# Antibody substitutions at the CutA interface

The target is the cation tolerance protein CutA, from Bacteria candidate phyla.

Target sequence: MQKQPIWVLVNCNSDEEGEKIGRTVLKKHLGGCFDIFPRKLTEYFWPPKSGKIEKAGGCLLIIETLLDKYKEVTKEAKHFHSDQLPFIGYIQIHGVSNQYLKWLQGELK

Starting antibody Fv, with VH and VL each numbered sequentially: VH: QVQLVETGGGLVQPGGSLRLSCEASEINFEDYSMTWVRQAPGKGLEWVSLIKSDGTTNLSDSLKGRFTVSRDNSKNTMNLEMNSLRAGDTAVYYCARDEGRQNRGMDVWGQGTTVTVSS VL: AIQLTQSPSSLSASVGDRVTITCQATHDIKNFLNWYQQKPGKAPKLLIYDATKLHTGVPSRFSGSGFGTTFTFTISSLQPEDIATYFCHQRFMFPWIFGPGTKVEIK

Folding the sequences together gives this model.
Amino acid sequence: MQKQPIWVLVNCNSDEEGEKIGRTVLKKHLGGCFDIFPRKLTEYFWPPKSGKIEKAGGCLLIIETLLDKYKEVTKEAKHFHSDQLPFIGYIQIHGVSNQYLKWLQGELK
Amino acid sequence: QVQLVETGGGLVQPGGSLRLSCEASEINFEDYSMTWVRQAPGKGLEWVSLIKSDGTTNLSDSLKGRFTVSRDNSKNTMNLEMNSLRAGDTAVYYCARDEGRQNRGMDVWGQGTTVTVSS
Amino acid sequence: AIQLTQSPSSLSASVGDRVTITCQATHDIKNFLNWYQQKPGKAPKLLIYDATKLHTGVPSRFSGSGFGTTFTFTISSLQPEDIATYFCHQRFMFPWIFGPGTKVEIK
């Protein structure tokens, strides 16, 4: 059985939004850890196909979990996120220690 | 020109049900979140619900279990299904479009449809 | 839930006067606050978003300021067409909430 550790990444509009999503994920045992990193500057195209650039700030939320939890984590993130089109994605982690993986598996439901 | 038109208001008895519709003339309807806001006679604005383009919803806590919001992007419509209606639900119901990827503000509003709940 | 208050609840002023309305939030909502105008019998209009930014087509006599818990809406020179109720609205965290409104009248 292959257990795939991942980092789920969520661009949040504030620390409070990131904390809400992260804590909910932990309360539901969908992740083992979350970290919040400040986003110094974010620029992106909006409205679609307009060529106009909007600016934002806030934080990057990273959630440590397994790939089979990704759908449920995304559902929680979308529910609490204020953006209509938030960035939610994941990065596969090629390797962690056996002790770390055992801990992570033990914390998830 | 973006136009929003609410329909489905009317007189209904307490405990009754009603379905409001909001029709948009905009070809990019599917790119926007949509919002219901209500206003009781002589009162302020009360946020009712938001629905994102993918169907994700948020609803005012006091209305959960009684009201349901939905959308059909192929028909450019948003709906509000209201059940177990009470006198306190009497209001003008507005639909509105939320602008920007961050839902920065309701920049287009309909003219509203009136719901009256009385016996 | 985040609550908003507005002061004053109503005011009466002369054409040309500077008008100031305050919105207070129970929580730090950063700049996630908007101002709406509602003229009698009409749907609301967006005037100010992100606390300070004018929506497209809004006259420059309207302005907003503030960050965190206290926000101010100003009409630099009141015009007859500005008779309306003005609402603040927070979009920081669900559920989104409107303030109770401030009614502006001309003497």

All structures and binding effects described here are computed predictions, not experimental measurements.

## CDR-H3 and the interface edges

Problem: What happens with VH R101Y and VH N103Y, both in CDR-H3?

Solution: The candidate ranks worse, so the starting design remains the current lead. VH R101 rests against target Y44, W46 and L85 and pairs backbones with Q84, while VH N103 hydrogen-bonds to the target's S82 backbone. Two bulky rings may crowd this loop, but no reliable pose is available to confirm it.

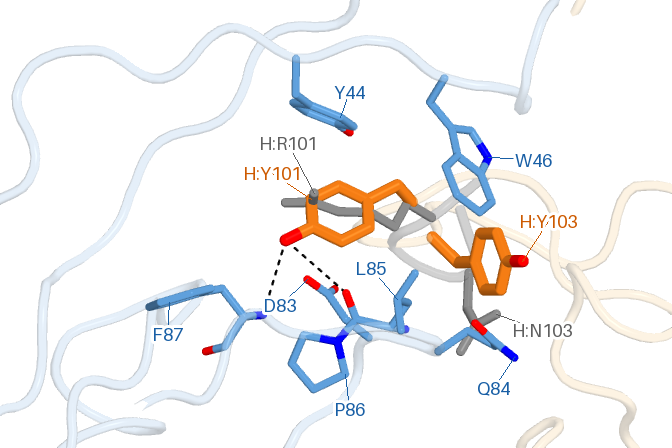
VH R101Y and VH N103Y near target Y44, W46, Q84 and L85, with old side chains gray, new ones orange and target residues blue. The close-ups each come from a single predicted structure, whose polar contacts are dashed; the text goes by what most predictions agree on, which may be fewer bonds.

Problem: How does VL F32L, in CDR-L1, fare?

Solution: The predicted effect is negative. VL F32 lies against target N13, and leucine may be a poor replacement for its flat ring, although the new binding geometry is uncertain.

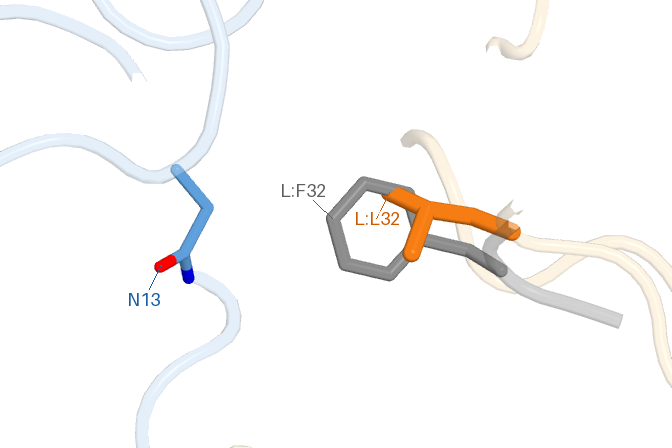
VL F32L beside target N13.

Problem: What does VH T57L do in CDR-H2?

Solution: It brings a predicted gain and becomes the current lead. Threonine and leucine both only graze target H79, so direct contact does not explain the result. VH S53 gains a backbone hydrogen bond to target Q84, suggesting that the loop settles differently.

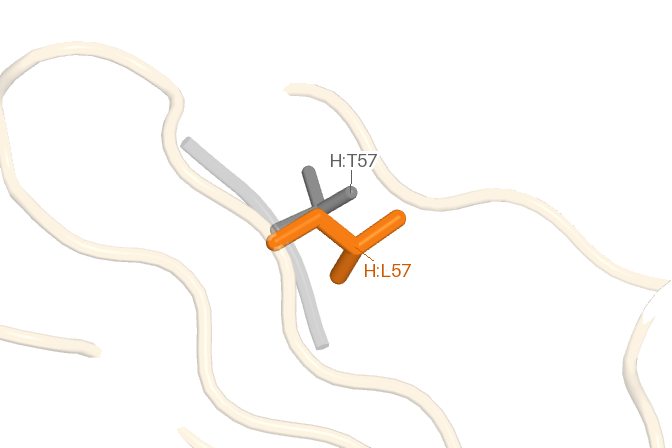
VH T57L, with no target residue near enough to draw.

Problem: What follows from VL F32Q in CDR-L1?

Solution: The predicted loss is large. Glutamine could in principle hydrogen-bond to target N13, but the complex cannot be modelled with confidence. Together with the leucine result, this suggests that N13 is better served by an aromatic face.

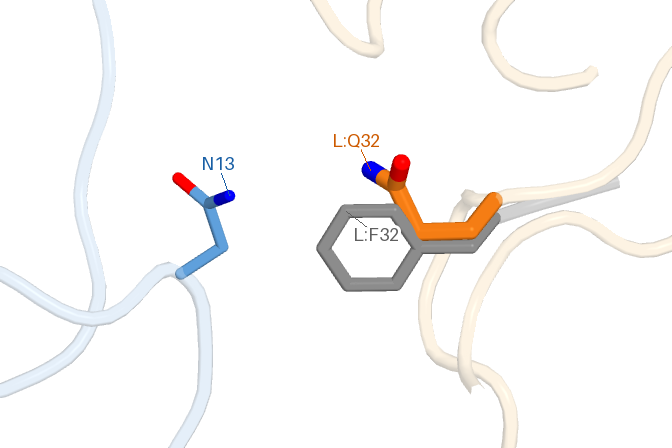
VL F32Q beside target N13.

Problem: How do VH Q102T in CDR-H3 and VL F92D in CDR-L3 fare together?

Solution: The pair ranks worse. In the current lead, VH Q102 hydrogen-bonds to target N13, and VL F92 covers target S14 and E16. The new pose is unresolved, but threonine may be too short for that bond, and aspartate may repel E16.

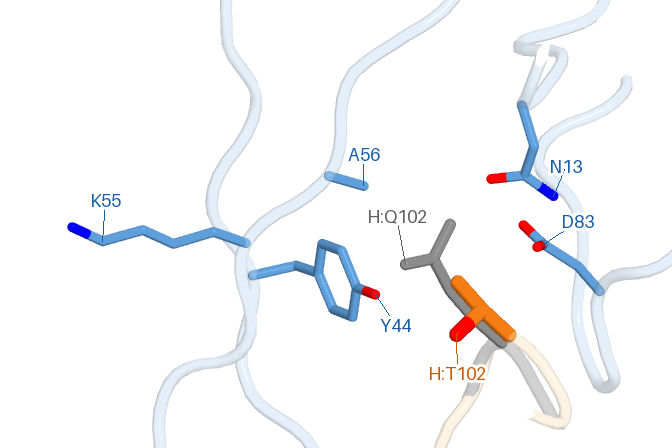
VH Q102T near target N13, Y44 and K55.

Problem: What comes of combining VH L57W with VL F32L?

Solution: The result is a predicted loss. VH W57 still only brushes target H79, and VL L32 does not maintain the contact with target N13. The VH S53 backbone bond to target Q84 also disappears, as does VL W96's packing against target S82. VL F32L ranks worse alone, so the tryptophan's share is unclear.

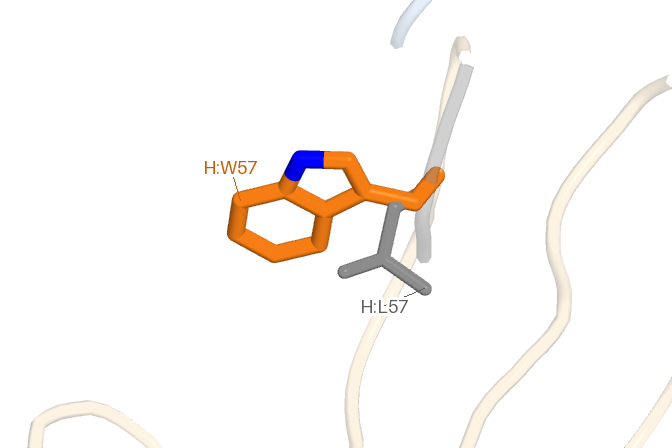
VH L57W, with no target residue within drawing range.

## CDR-H2 and the charged contacts

Problem: What is the effect of VH N58F in CDR-H2 with VL K30S in CDR-L1?

Solution: The candidate ranks far worse. Phenylalanine's side chain cannot reproduce VH N58's hydrogen bond to the target's H79 backbone, and serine lacks the charge for VL K30's salt bridge to target E16. Either loss could matter, and no dependable pose emerges.

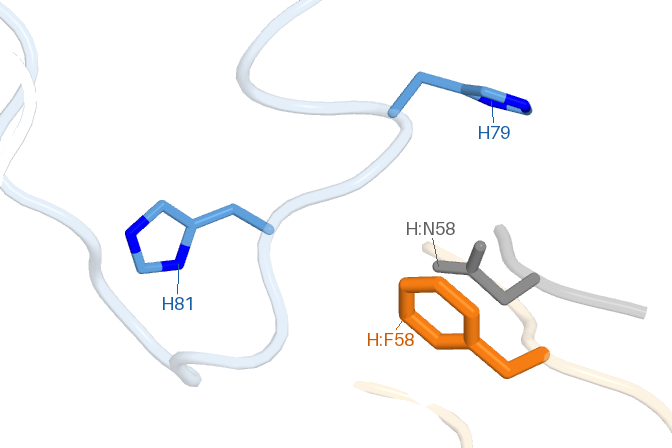
VH N58F near target H79 and H81.

Problem: How does the design respond to VH D54Y in CDR-H2 and VH G100E in CDR-H3?

Solution: The predicted effect is strongly negative. Tyrosine gives up VH D54's salt bridge to target K78. VH G100 skims target W46, E54 and Q84, where glutamate could add both crowding and charge repulsion, though the new placement is uncertain.

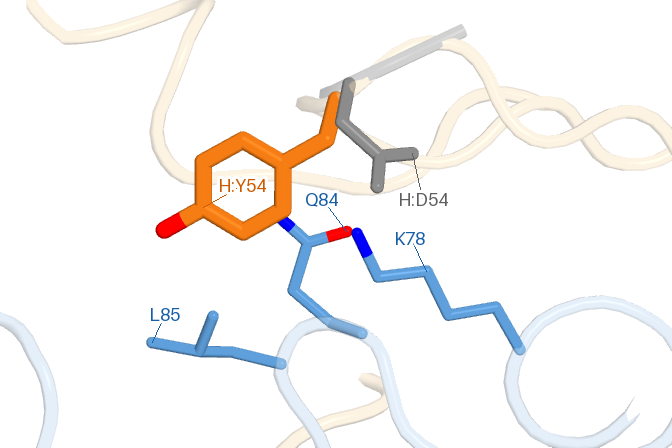
VH D54Y laid onto the earlier design's pose, near target K78, Q84 and L85.

Problem: What do VH S53P and VH N58E do within CDR-H2?

Solution: They produce a large predicted loss. VH S53 hydrogen-bonds to target Q84 through both backbone and side chain, whereas proline has neither a backbone NH nor a hydroxyl. Glutamate likewise lacks the amide that VH N58 offers the target's H79 backbone. Without a trustworthy pose, both explanations remain inferences.

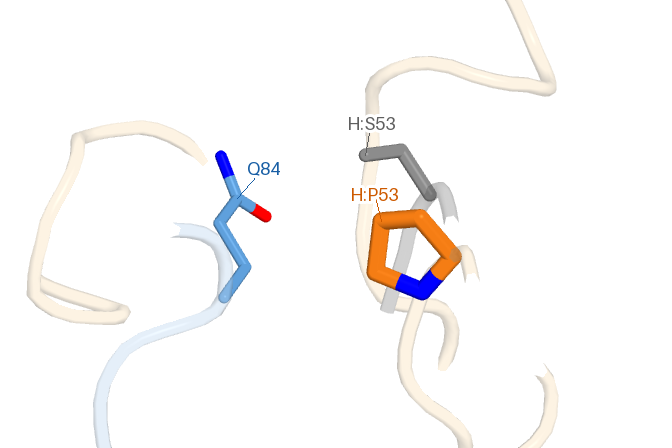
VH S53P beside target Q84.

## Around target P48 and Q84

Problem: What happens with VH D31S in CDR-H1?

Solution: It ranks worse. VH D31 sits against target P48, while the smaller serine only grazes target W46, P48 and Q84. Hydrogen bonds to Q84 from VH S33 and the VH S53 backbone also vanish, suggesting that this position helps seat its neighbours.

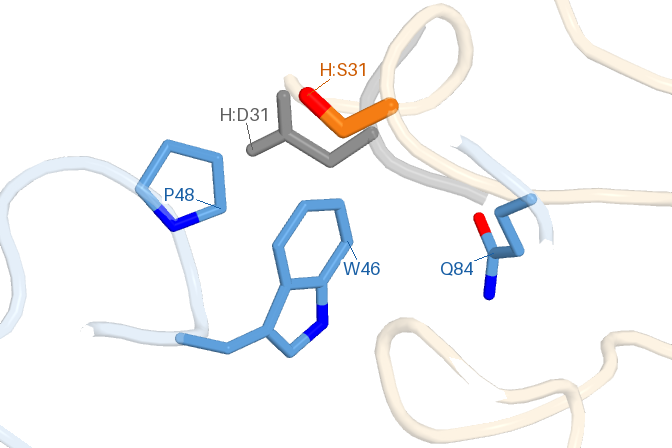
VH D31S near target W46, P48 and Q84.

Problem: How does VH D31A fare alongside VH D54Q?

Solution: A large predicted loss follows. Alanine offers less surface to target P48, and neutral glutamine cannot form the salt bridge to target K78. The modelled arrangement is too uncertain to show which matters more.

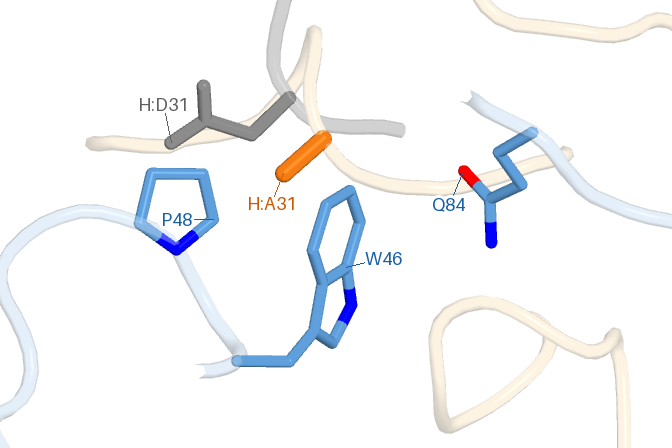
VH D31A near target W46, P48 and Q84.

Problem: What comes of VH S33Q in CDR-H1 with VH K52R in CDR-H2?

Solution: This candidate ranks far worse. VH S33 hydrogen-bonds to target Q84, while VH K52 lies against Q84 and bonds to the target backbone at K78, H81 and D83. Arginine keeps the charge, but its broad tip may not fit, and glutamine may crowd Q84. Neither can be placed reliably.

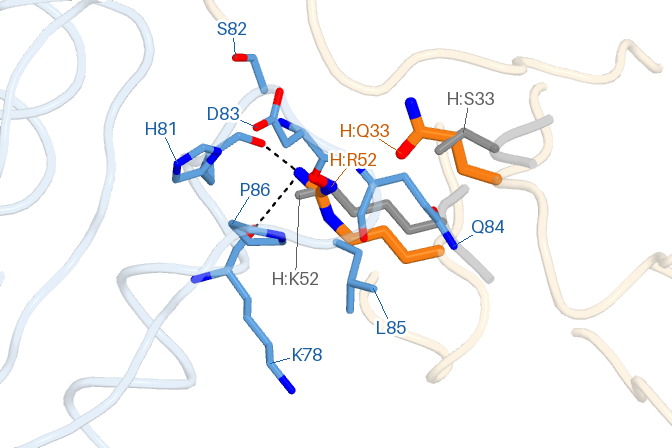
VH K52R and VH S33Q near target K78, H81, D83 and Q84.

Problem: What is the effect of VH S53N with VH N103Q?

Solution: The predicted effect is negative. VH N53 loses serine's bonds to target Q84, and VH Q103 loses contact with target S82 and Q84. VH R104 trades its bond to the target's K55 backbone for a salt bridge with E54, while packing by VH D31 and VL W96 is lost. Polarity alone seems insufficient when side-chain length changes.

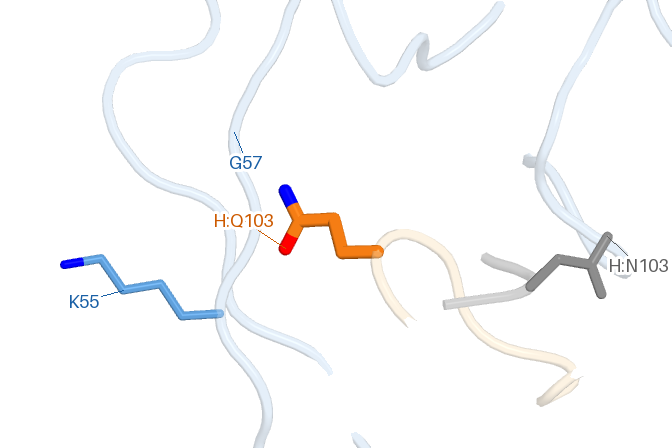
VH N103Q near target K55 and G57, with the old binder laid onto the new pose.

Problem: How do VH D31V and VH L57Y perform together?

Solution: They rank far worse. Branched valine may fit target P48 poorly, while tyrosine adds bulk where VH L57 scarcely reaches target H79. With no dependable pose, the cause stays open.

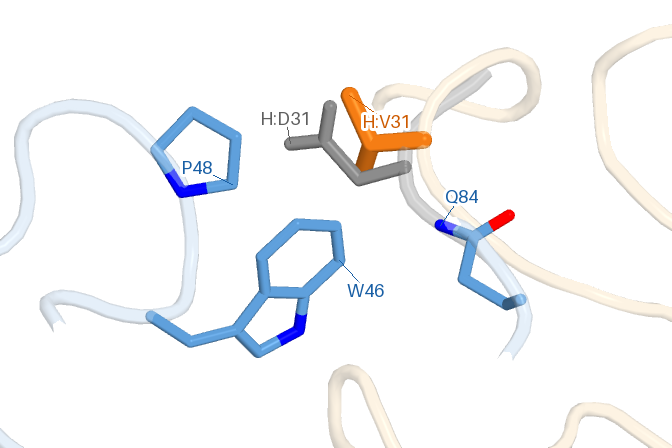
VH D31V near target W46, P48 and Q84.

## CDR-H3 and its neighbouring loops

Problem: What follows from VH R101N in CDR-H3 with VL W96K in CDR-L3?

Solution: The candidate ranks better, and both substitutions join the current lead. VH N101 keeps arginine's packing against target Y44, W46 and L85 and its backbone-mediated bonds with E54, Q84 and L85, so a long, charged side chain appears unnecessary. VL K96 meets target S82 more lightly than tryptophan does, and VH N103 stops packing against target Q84. These contacts do not explain the gain, and neither substitution can be credited alone.

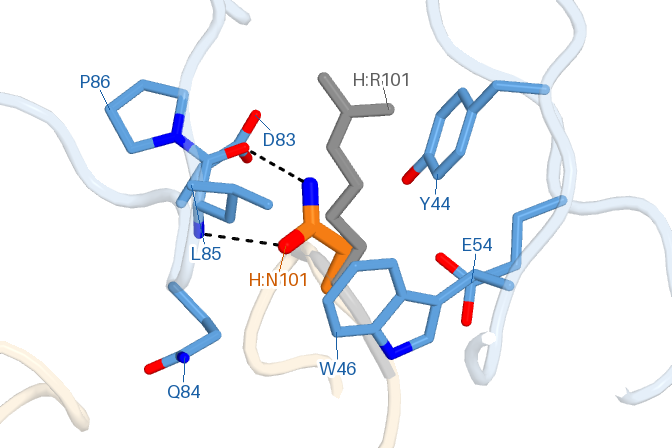
VH R101N near target Y44, W46, E54, Q84 and L85.

Problem: What happens with VH D31N in CDR-H1 and VH D98P in CDR-H3?

Solution: The predicted effect is positive, and both are carried forward. VH N31 preserves aspartate's shape and its contact with target P48. Neither residue at VH 98 holds a steady target contact, but VL K96 gains a hydrogen bond to target S82. Proline may stiffen the loop, or shedding negative charge may help; the two substitutions cannot be separated.

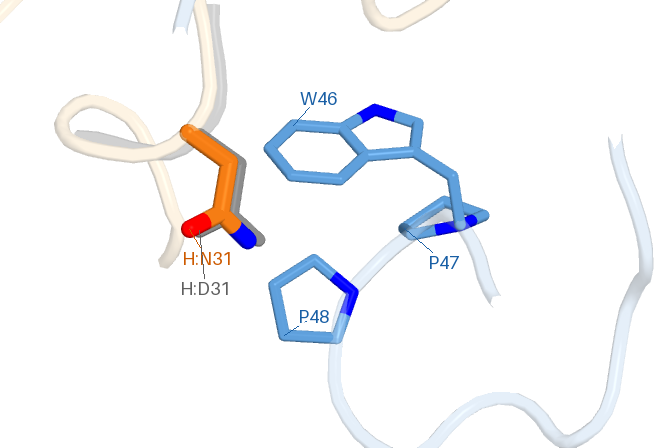
VH D31N near target W46, P47 and P48.

## The whole interface

The best design carries VH D31N, T57L, D98P and R101N, plus VL W96K. It ranks far better than the start, and its interface is predicted with confidence.

Final sequence: VH: QVQLVETGGGLVQPGGSLRLSCEASEINFENYSMTWVRQAPGKGLEWVSLIKSDGTLNLSDSLKGRFTVSRDNSKNTMNLEMNSLRAGDTAVYYCARPEGNQNRGMDVWGQGTTVTVSS VL: AIQLTQSPSSLSASVGDRVTITCQATHDIKNFLNWYQQKPGKAPKLLIYDATKLHTGVPSRFSGSGFGTTFTFTISSLQPEDIATYFCHQRFMFPKIFGPGTKVEIK

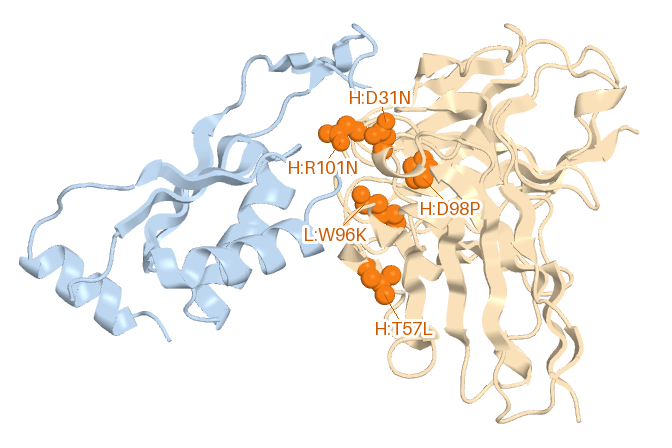
The final complex, with the target pale blue, the binder pale orange and side chains that differ from the start as orange spheres.

The predictions favor a closely fitted polar network along target K78 to L85. Small VH S33 and S53 hold target Q84, VH K52, N58 and N103 bond to the target backbone, and acidic VH D54 meets target K78. Asparagine suits VH 31 against target P48 and VH 101 against target Y44, W46 and L85, in combination with VH P98 and VL K96. Leucine is favored at VH 57 despite little direct contact.

On VL, the favored design keeps aromatic F32 and F92 against target N13, S14 and E16, with basic VL K30 pairing with E16. The predictions discourage replacing the VL F32 ring or shrinking VH 31. Paired substitutions, whose individual effects are less certain, also argue against removing the salt bridges or enlarging the side chains around target Q84.